# Fitting an antibody to YqgF, side chain by side chain

A histidine sits at the end of a helix in YqgF, a cyanobacterial pre-16S rRNA-processing nuclease. Just past it runs a hydrophobic loop, and nearby lies a second helix bearing glutamates and a glutamine. This is the site for our binder, an antibody Fv.

Target sequence: MLVGFDPGRDKCGIAVVTEDGTVQYRAVVVAEEAIATLEHLCQQFAPTLVVMGDQTTARQWQQTLENHLPIPVVLVDERYSSLEARERYWQLHPPRGLIQLIPQSLRRIPGPIDDIVALILLERWRSQP

Starting design: VH: QVQLVQSGGGVVQPGRSLKLSCLASGYTSNNYFMNWVKQRPGRGLEWIGRISLNTDKLHYNQDFKDRFTISRDKSKNTLYLQMNSLRPEDTAVYYCARGFSSYLEDWGQGTLVTVSS VL: DIQMTQSPSTLSASVGDRVTITCKASENVLSYVSWYQQKPGKAPKLLIYGASKLQTGVPSRFSGSGSGTDFTLTISSLQPDDFATYYCGQGYNSQYTFGQGTKVEVK

Backbone model:
Amino acid sequence: MLVGFDPGRDKCGIAVVTEDGTVQYRAVVVAEEAIATLEHLCQQFAPTLVVMGDQTTARQWQQTLENHLPIPVVLVDERYSSLEARERYWQLHPPRGLIQLIPQSLRRIPGPIDDIVALILLERWRSQP
Amino acid sequence: QVQLVQSGGGVVQPGRSLKLSCLASGYTSNNYFMNWVKQRPGRGLEWIGRISLNTDKLHYNQDFKDRFTISRDKSKNTLYLQMNSLRPEDTAVYYCARGFSSYLEDWGQGTLVTVSS
Amino acid sequence: DIQMTQSPSTLSASVGDRVTITCKASENVLSYVSWYQQKPGKAPKLLIYGASKLQTGVPSRFSGSGSGTDFTLTISSLQPDDFATYYCGQGYNSQYTFGQGTKVEVK
């Protein structure tokens, strides 16, 4: 089991996947609840690693997670992960009704996608040599 | 079933050292901290420190950091508390406890240490 | 250091009573509070973690609430097995601090 974590100022994305990439959990949580949620998921799924993006606040989040979690926290390149997550959203939530007529690049996503960013970070980790 | 079996207690004179042991078994993940907790007779609980079973990262209560050392032997699944320069106020039951981050889920049976001249 | 102030220190109650124990943190600890039960000669037992989450195997008459600085353990209908000492603890940011305990004894 691996955990993906996309930290944010207000909201955080969390995903849990098996070693072969099967999604077991994903959610967007308020930032104040992120660490408690990760603690619970670590108890439930016994992950071996937390993977998070290397954005501007990453070192602060990494240290905070390491102060709370007994497992390693590693960073991956997060560049363009939000753009990739927007594309992935429509694969996971195929459009219905009139939205199908709008080109994918112009469609409005109805909510936060931080959990999809977390999945993408996990895919990047698993793809490293 | 998680089991924590403690040993190494006893009666010692002030200024001496003692090493407590906590043998762990029955768990499938190393995604935990192992903690030491002190309880003086008729008093509450006082956290000493912990070590991650995964990363070996240590955290200490500052009150104990200068005299107490936490270590472990991975091959024996054993946690240790080395207590140096013992004082009468170190007379207590000492617990090892396995926990995640903010709580202590599994506890050993406790080991009595008596520091008396 | 974050102080945990627990009240009352001693509580007399009868079987069937609703029991409430409170714990105040000197600083914001979010929801990093746990509750423990201890009987004489025994190790503490975890009841509640994350301020409100019931540990596996703990009876549903136990509940926890609160966030920030004010936390409560409630026993909805006290049973004979519940006469014990109860401790709150906080584990915010790699440090643990416990309340001084509340002894729940037969009235």

All structures and binding effects here come from computation, with nothing measured at the bench. HC and LC mark the binder's heavy and light chains, and residues without a prefix belong to the target. Numbering runs sequentially along each chain rather than following an antibody scheme.

## 1. HC F33H, HC S102F and LC Y32F

This variant's engagement with the target likely fades. In the starting design, HC F33 rests against L69 and P70, LC Y32 meets E39 and H68, and HC S102 has no stable partner. The variant cannot be placed reliably. A polar histidine may suit the hydrophobic loop poorly, but any of the substitutions could be responsible.

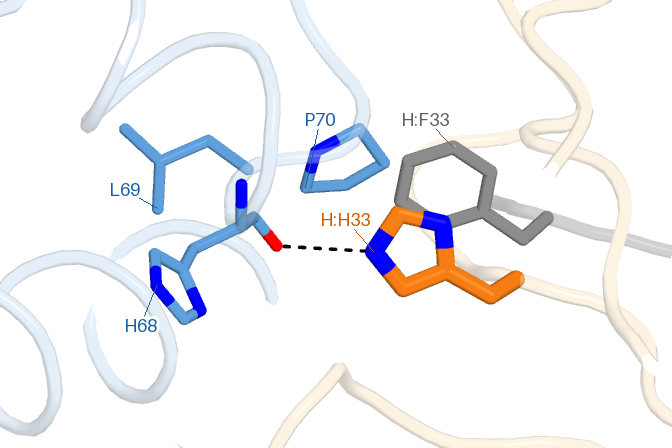
HC F33H beside H68, L69 and P70, with the old side chain gray, the new one orange and target residues blue. These views use one predicted model apiece and draw its polar contacts as dashes; the text goes by what most predictions agree on, which may be fewer bonds.

## 2. HC N31G, HC F100Y and HC Y103W

With these substitutions, the binder is predicted to grip far worse. HC N31 originally hydrogen-bonds to the P47 backbone, HC F100 nestles between helix and loop, and HC Y103 hydrogen-bonds to Q43. Removing one side chain while enlarging the others may spoil that fit, though no dependable pose emerges to show it.

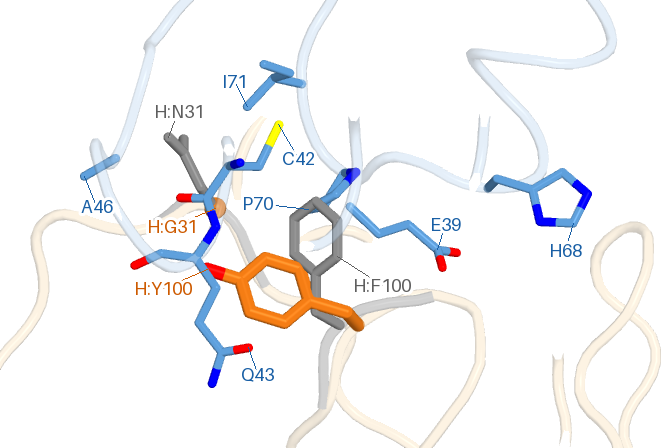
HC F100Y and HC N31G near E39, C42, Q43, P70 and I71.

## 3. HC Y32S

HC Y32S: a far worse binder, by prediction. The tyrosine only grazes P70, and the variant's placement is uncertain, so contacts do not explain the drop. Perhaps the ring supports its own loop, CDR-H1.

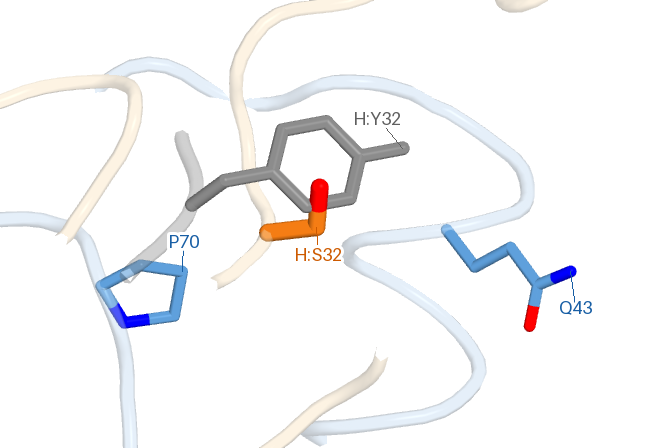
HC Y32S with Q43 and P70.

## 4. HC R50S, HC K57Y and LC L30F

The computed binding verdict for this trio: greatly worsened. HC R50 and HC K57 start out hydrogen-bonded to N67, the arginine to its backbone, while LC L30 brushes E32. The new contacts are unresolved, but serine and tyrosine may be poor stand-ins for long, flexible hydrogen-bond donors.

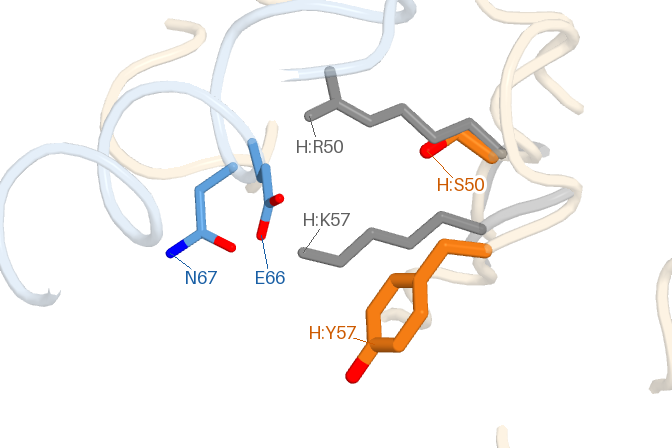
HC K57Y and HC R50S near E66 and N67, with the variant laid onto the earlier pose.

## 5. HC F33Y

By the model's reckoning, HC F33Y is a far weaker binder than the best design so far, still the starting one. It adds a hydroxyl to the ring lying against L69 and P70. No trustworthy pose results, but in these surroundings the hydroxyl may lack room or a partner.

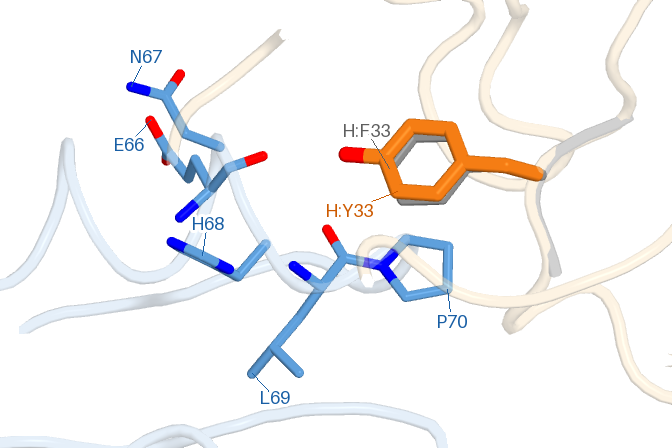
HC F33Y laid onto the earlier pose, alongside the stretch from E66 to P70.

## 6. HC N30T, HC E105L and LC N93Y

Following these substitutions, the antibody is expected to bind much more weakly. Of the original residues, only LC N93 engages the target consistently, hydrogen-bonding to N67 and, through its backbone, to H68. A bulky tyrosine could disrupt this, although the pose is unclear and the substitutions are not tested separately.

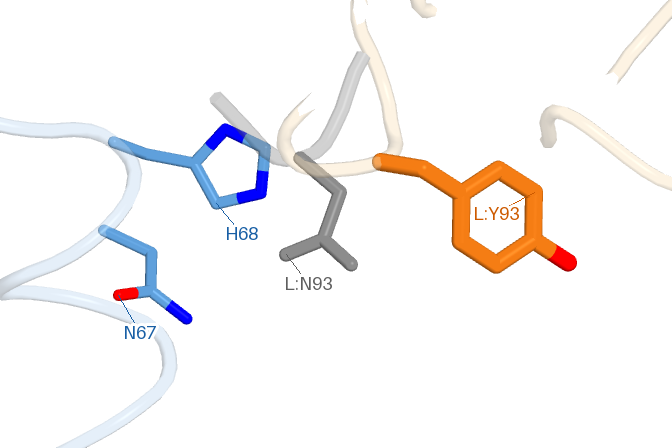
LC N93Y next to N67 and H68.

## 7. HC N31V

The HC N31V variant's engagement likely intensifies sharply. Asparagine hydrogen-bonds to the P47 backbone and touches I71. Valine gives up that bond and settles against C42, A46, P47 and I71, suggesting that a compact, branched side chain suits this largely nonpolar patch.

Elsewhere, the HC S101 backbone gains a hydrogen bond to E39, while HC S101 and LC Y32 stop packing against that glutamate. HC N31V carries forward.

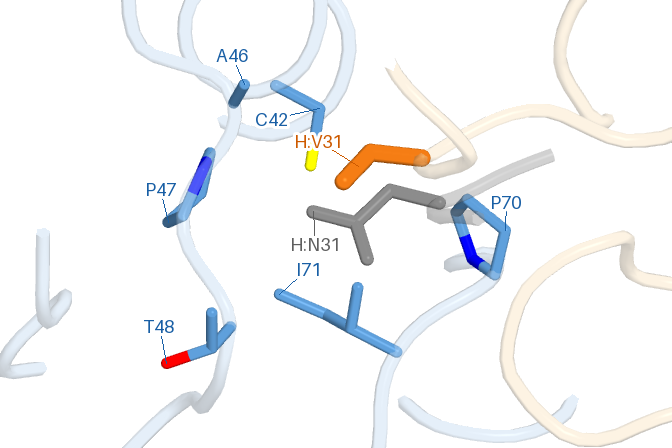
HC N31V among C42, A46, P47 and I71.

## 8. HC R50K, HC F100Y and HC S101L

With this set, the modelled grip is far worse. HC S101 hydrogen-bonds to E39 and H68, which a leucine side chain cannot do. Lysine may also miss the N67 backbone that HC R50 reaches, and HC F100Y adds a hydroxyl to a ring lodged among E39, C42, Q43 and P70. Without a reliable pose, the cause stays open.

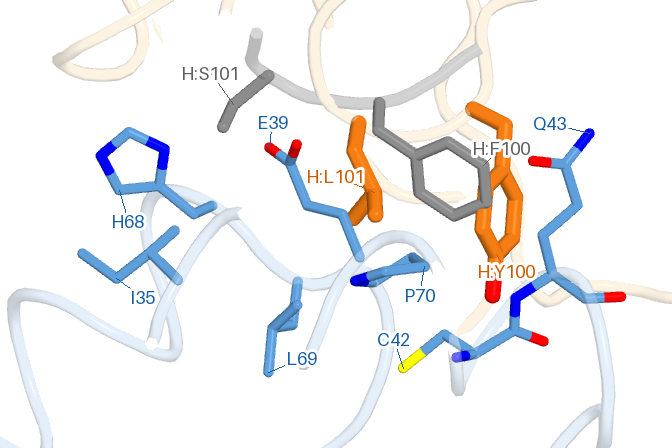
HC S101L and HC F100Y with E39, C42, Q43, H68 and P70.

## 9. LC Y32R

LC Y32R: a better predicted binder. Tyrosine touches I35 and H68, whereas arginine keeps only I35. A hydrogen bond from HC S101 to H68 also disappears, as does the contact between LC S94 and N67. These losses do not explain the gain, but a positive charge plausibly complements the helix carrying E32 and E39. The arginine is kept.

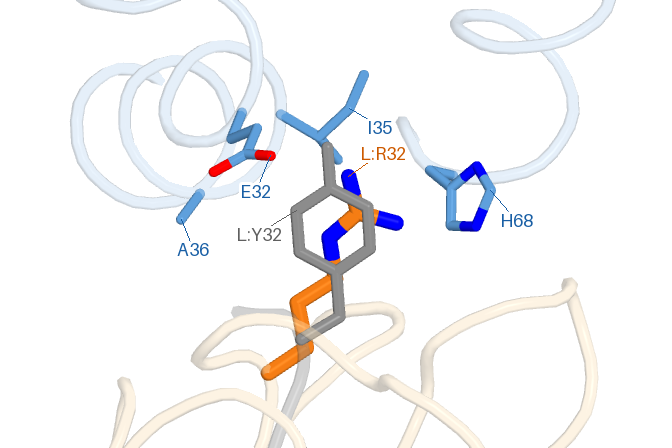
LC Y32R near E32, I35, A36 and H68.

## 10. HC S29W

The predicted verdict for HC S29W: much worsened. Serine skims A46, and the far larger tryptophan finds no lasting partner. Although the light chain gains contacts with N67 and H68, HC K57 lets go of N67, HC F100 leaves C42, and HC S102 loses its backbone bond to E39. The extra bulk may shift how the antibody sits.

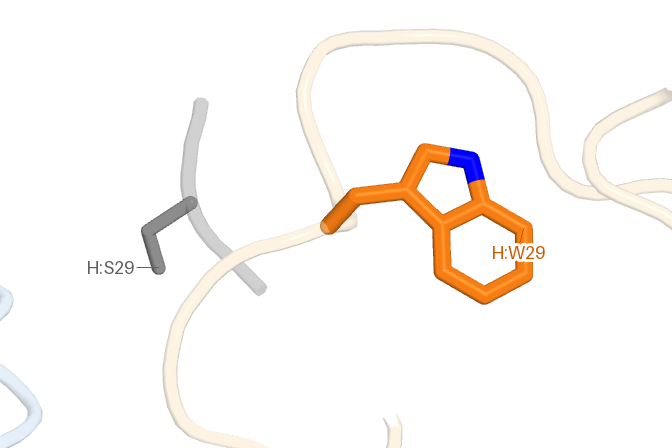
HC S29W, with the old binder laid onto the new pose and no target residue close enough to draw.

## 11. HC E105G, LC L30N and LC G91H

The model rates this variant a weaker binder than the best design so far. In that design, HC E105 hydrogen-bonds to Q43, LC L30 leans on E32, and LC G91 just reaches H68. None of the replacements holds a steady contact, and LC R32 loses I35. Fresh heavy-chain packing at P70 and Q43 apparently fails to compensate.

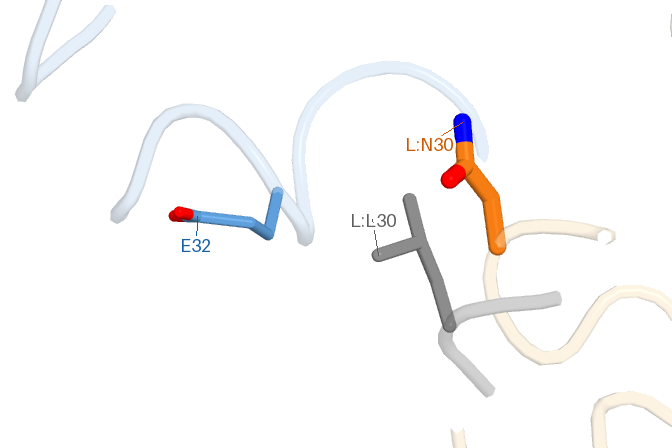
LC L30N beside E32.

## 12. HC F100L, HC E105G and LC L30Y

Following these substitutions, the antibody is predicted to bind more strongly. HC L100 retains E39 and P70 but releases C42 and Q43, HC G105 drops the bond to Q43, and LC Y30 maintains contact with E32.

Meanwhile, LC N93 gains hydrogen bonds to N67 and H68 as HC K57 and LC Y92 lose theirs, and LC R32 leaves I35. The smaller leucine might let the interface resettle, but no single substitution can claim the credit. All three carry forward.

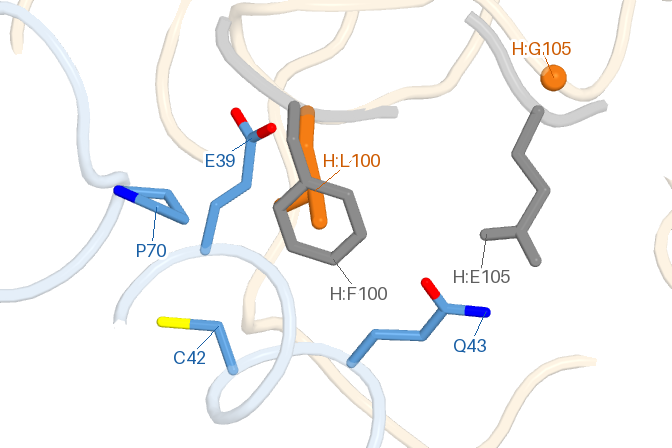
HC F100L and HC E105G with E39, C42, Q43 and P70.

## 13. LC N93Q

The LC N93Q variant's engagement likely remains steady. Glutamine offers the same amide on a longer arm and preserves the hydrogen bonds to N67 and H68. It adds packing against H68, while LC Y30 slips off E32. The design keeps its asparagine.

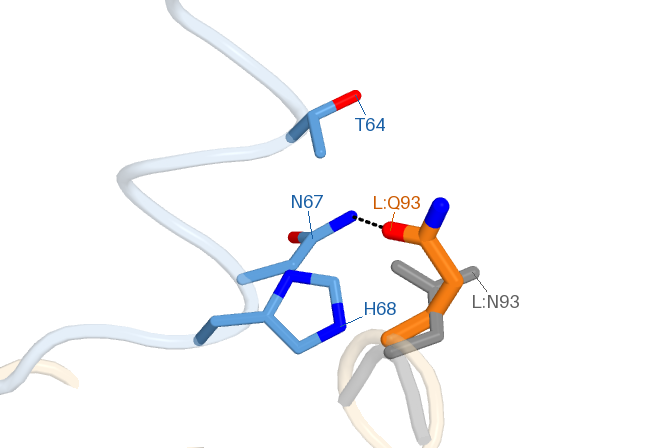
LC N93Q near T64, N67 and H68.

## 14. HC Y103G

With HC Y103G, the computed grip is far worse. The tyrosine's hydrogen bond to Q43 vanishes, and glycine offers nothing in return. HC S101 also loses its hold on H68, and HC H59 parts from N67, so the ring may help brace the surrounding interface.

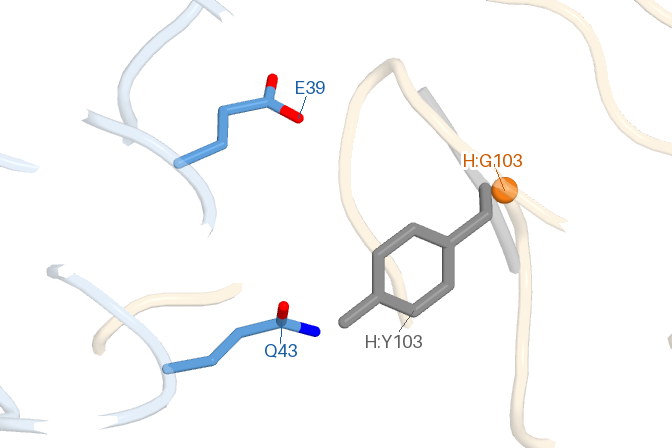
HC Y103G with E39 and Q43.

## 15. LC R32K

LC R32K: a worse binder, as modelled. In the best design so far, the arginine forms a salt bridge with E39 and lies against H68. Lysine does both too, so the contacts leave the difference unexplained. Arginine's broad, flat charged group may simply fit better.

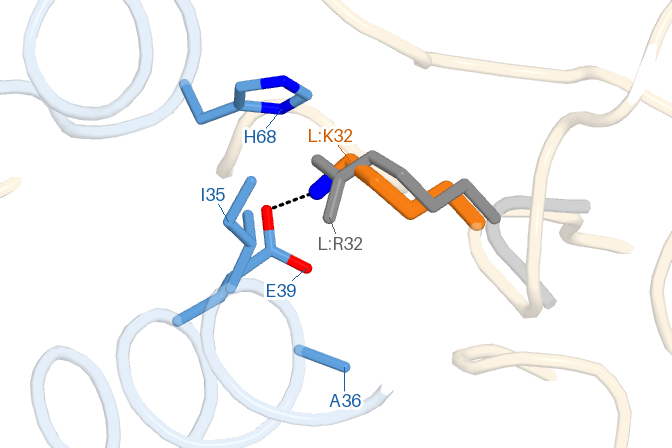
LC R32K among I35, A36, E39 and H68.

## 16. HC V31T, HC Y32L and HC F33Y

The predicted verdict for this combination: steady. HC T31 preserves valine's packing and adds hydrogen bonds to the A46 and P47 backbones. HC L32 still grazes P70 but no longer Q43. HC Y33 gives up H68, stays against L69 and P70, and hydrogen-bonds to the L69 backbone. HC L100 also picks up C42 and Q43.

HC F33Y is very costly alone in variant 5, so its effect seems to depend on its neighbors. These substitutions are not retained.

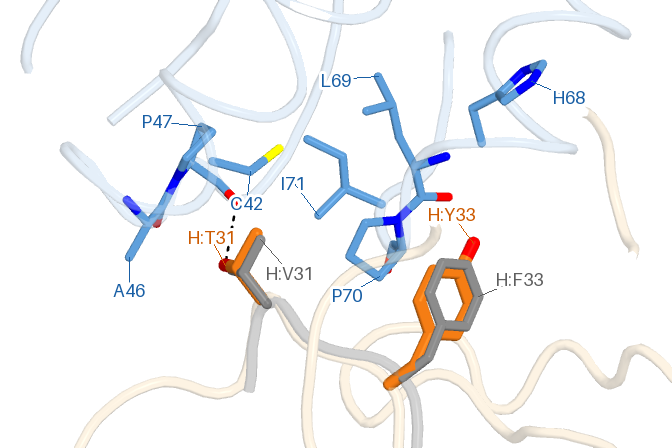
HC V31T and HC F33Y with C42, A46, P47, L69, P70 and I71.

## What this target wants

The overall best is variant 12, which carries HC N31V, HC F100L, HC E105G, LC L30Y and LC Y32R. It is predicted to bind far better than the starting design, and its interface is modelled with confidence.

Final design: VH: QVQLVQSGGGVVQPGRSLKLSCLASGYTSNVYFMNWVKQRPGRGLEWIGRISLNTDKLHYNQDFKDRFTISRDKSKNTLYLQMNSLRPEDTAVYYCARGLSSYLGDWGQGTLVTVSS VL: DIQMTQSPSTLSASVGDRVTITCKASENVYSRVSWYQQKPGKAPKLLIYGASKLQTGVPSRFSGSGSGTDFTLTISSLQPDDFATYYCGQGYNSQYTFGQGTKVEVK

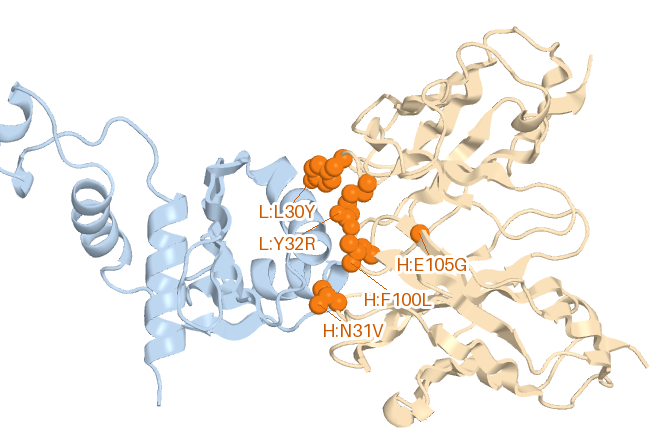
The final complex, with the target pale blue, the binder pale orange and side chains that differ from the start as orange spheres.

Along the hydrophobic part of the site, the predictions favor a small branched residue at HC 31 against C42, A46, P47 and I71, and phenylalanine at HC 33 against L69 and P70. Leucine at HC 100 spans E39 and P70, though it is tested only in combination.

On the polar side, they favor arginine over tyrosine or lysine at LC 32, facing E39, and tyrosine at HC 103 for Q43. The serines at HC 101 and HC 102 also hydrogen-bond to E39, while HC R50 and an amide at LC 93 hold N67.

The predictions argue against tryptophan at HC 29 and against shrinking HC Y32 to serine or HC Y103 to glycine. Tyrosine at HC 33 is risky, tolerated only alongside other changes. Even a residue that hardly meets the target can be costly to replace.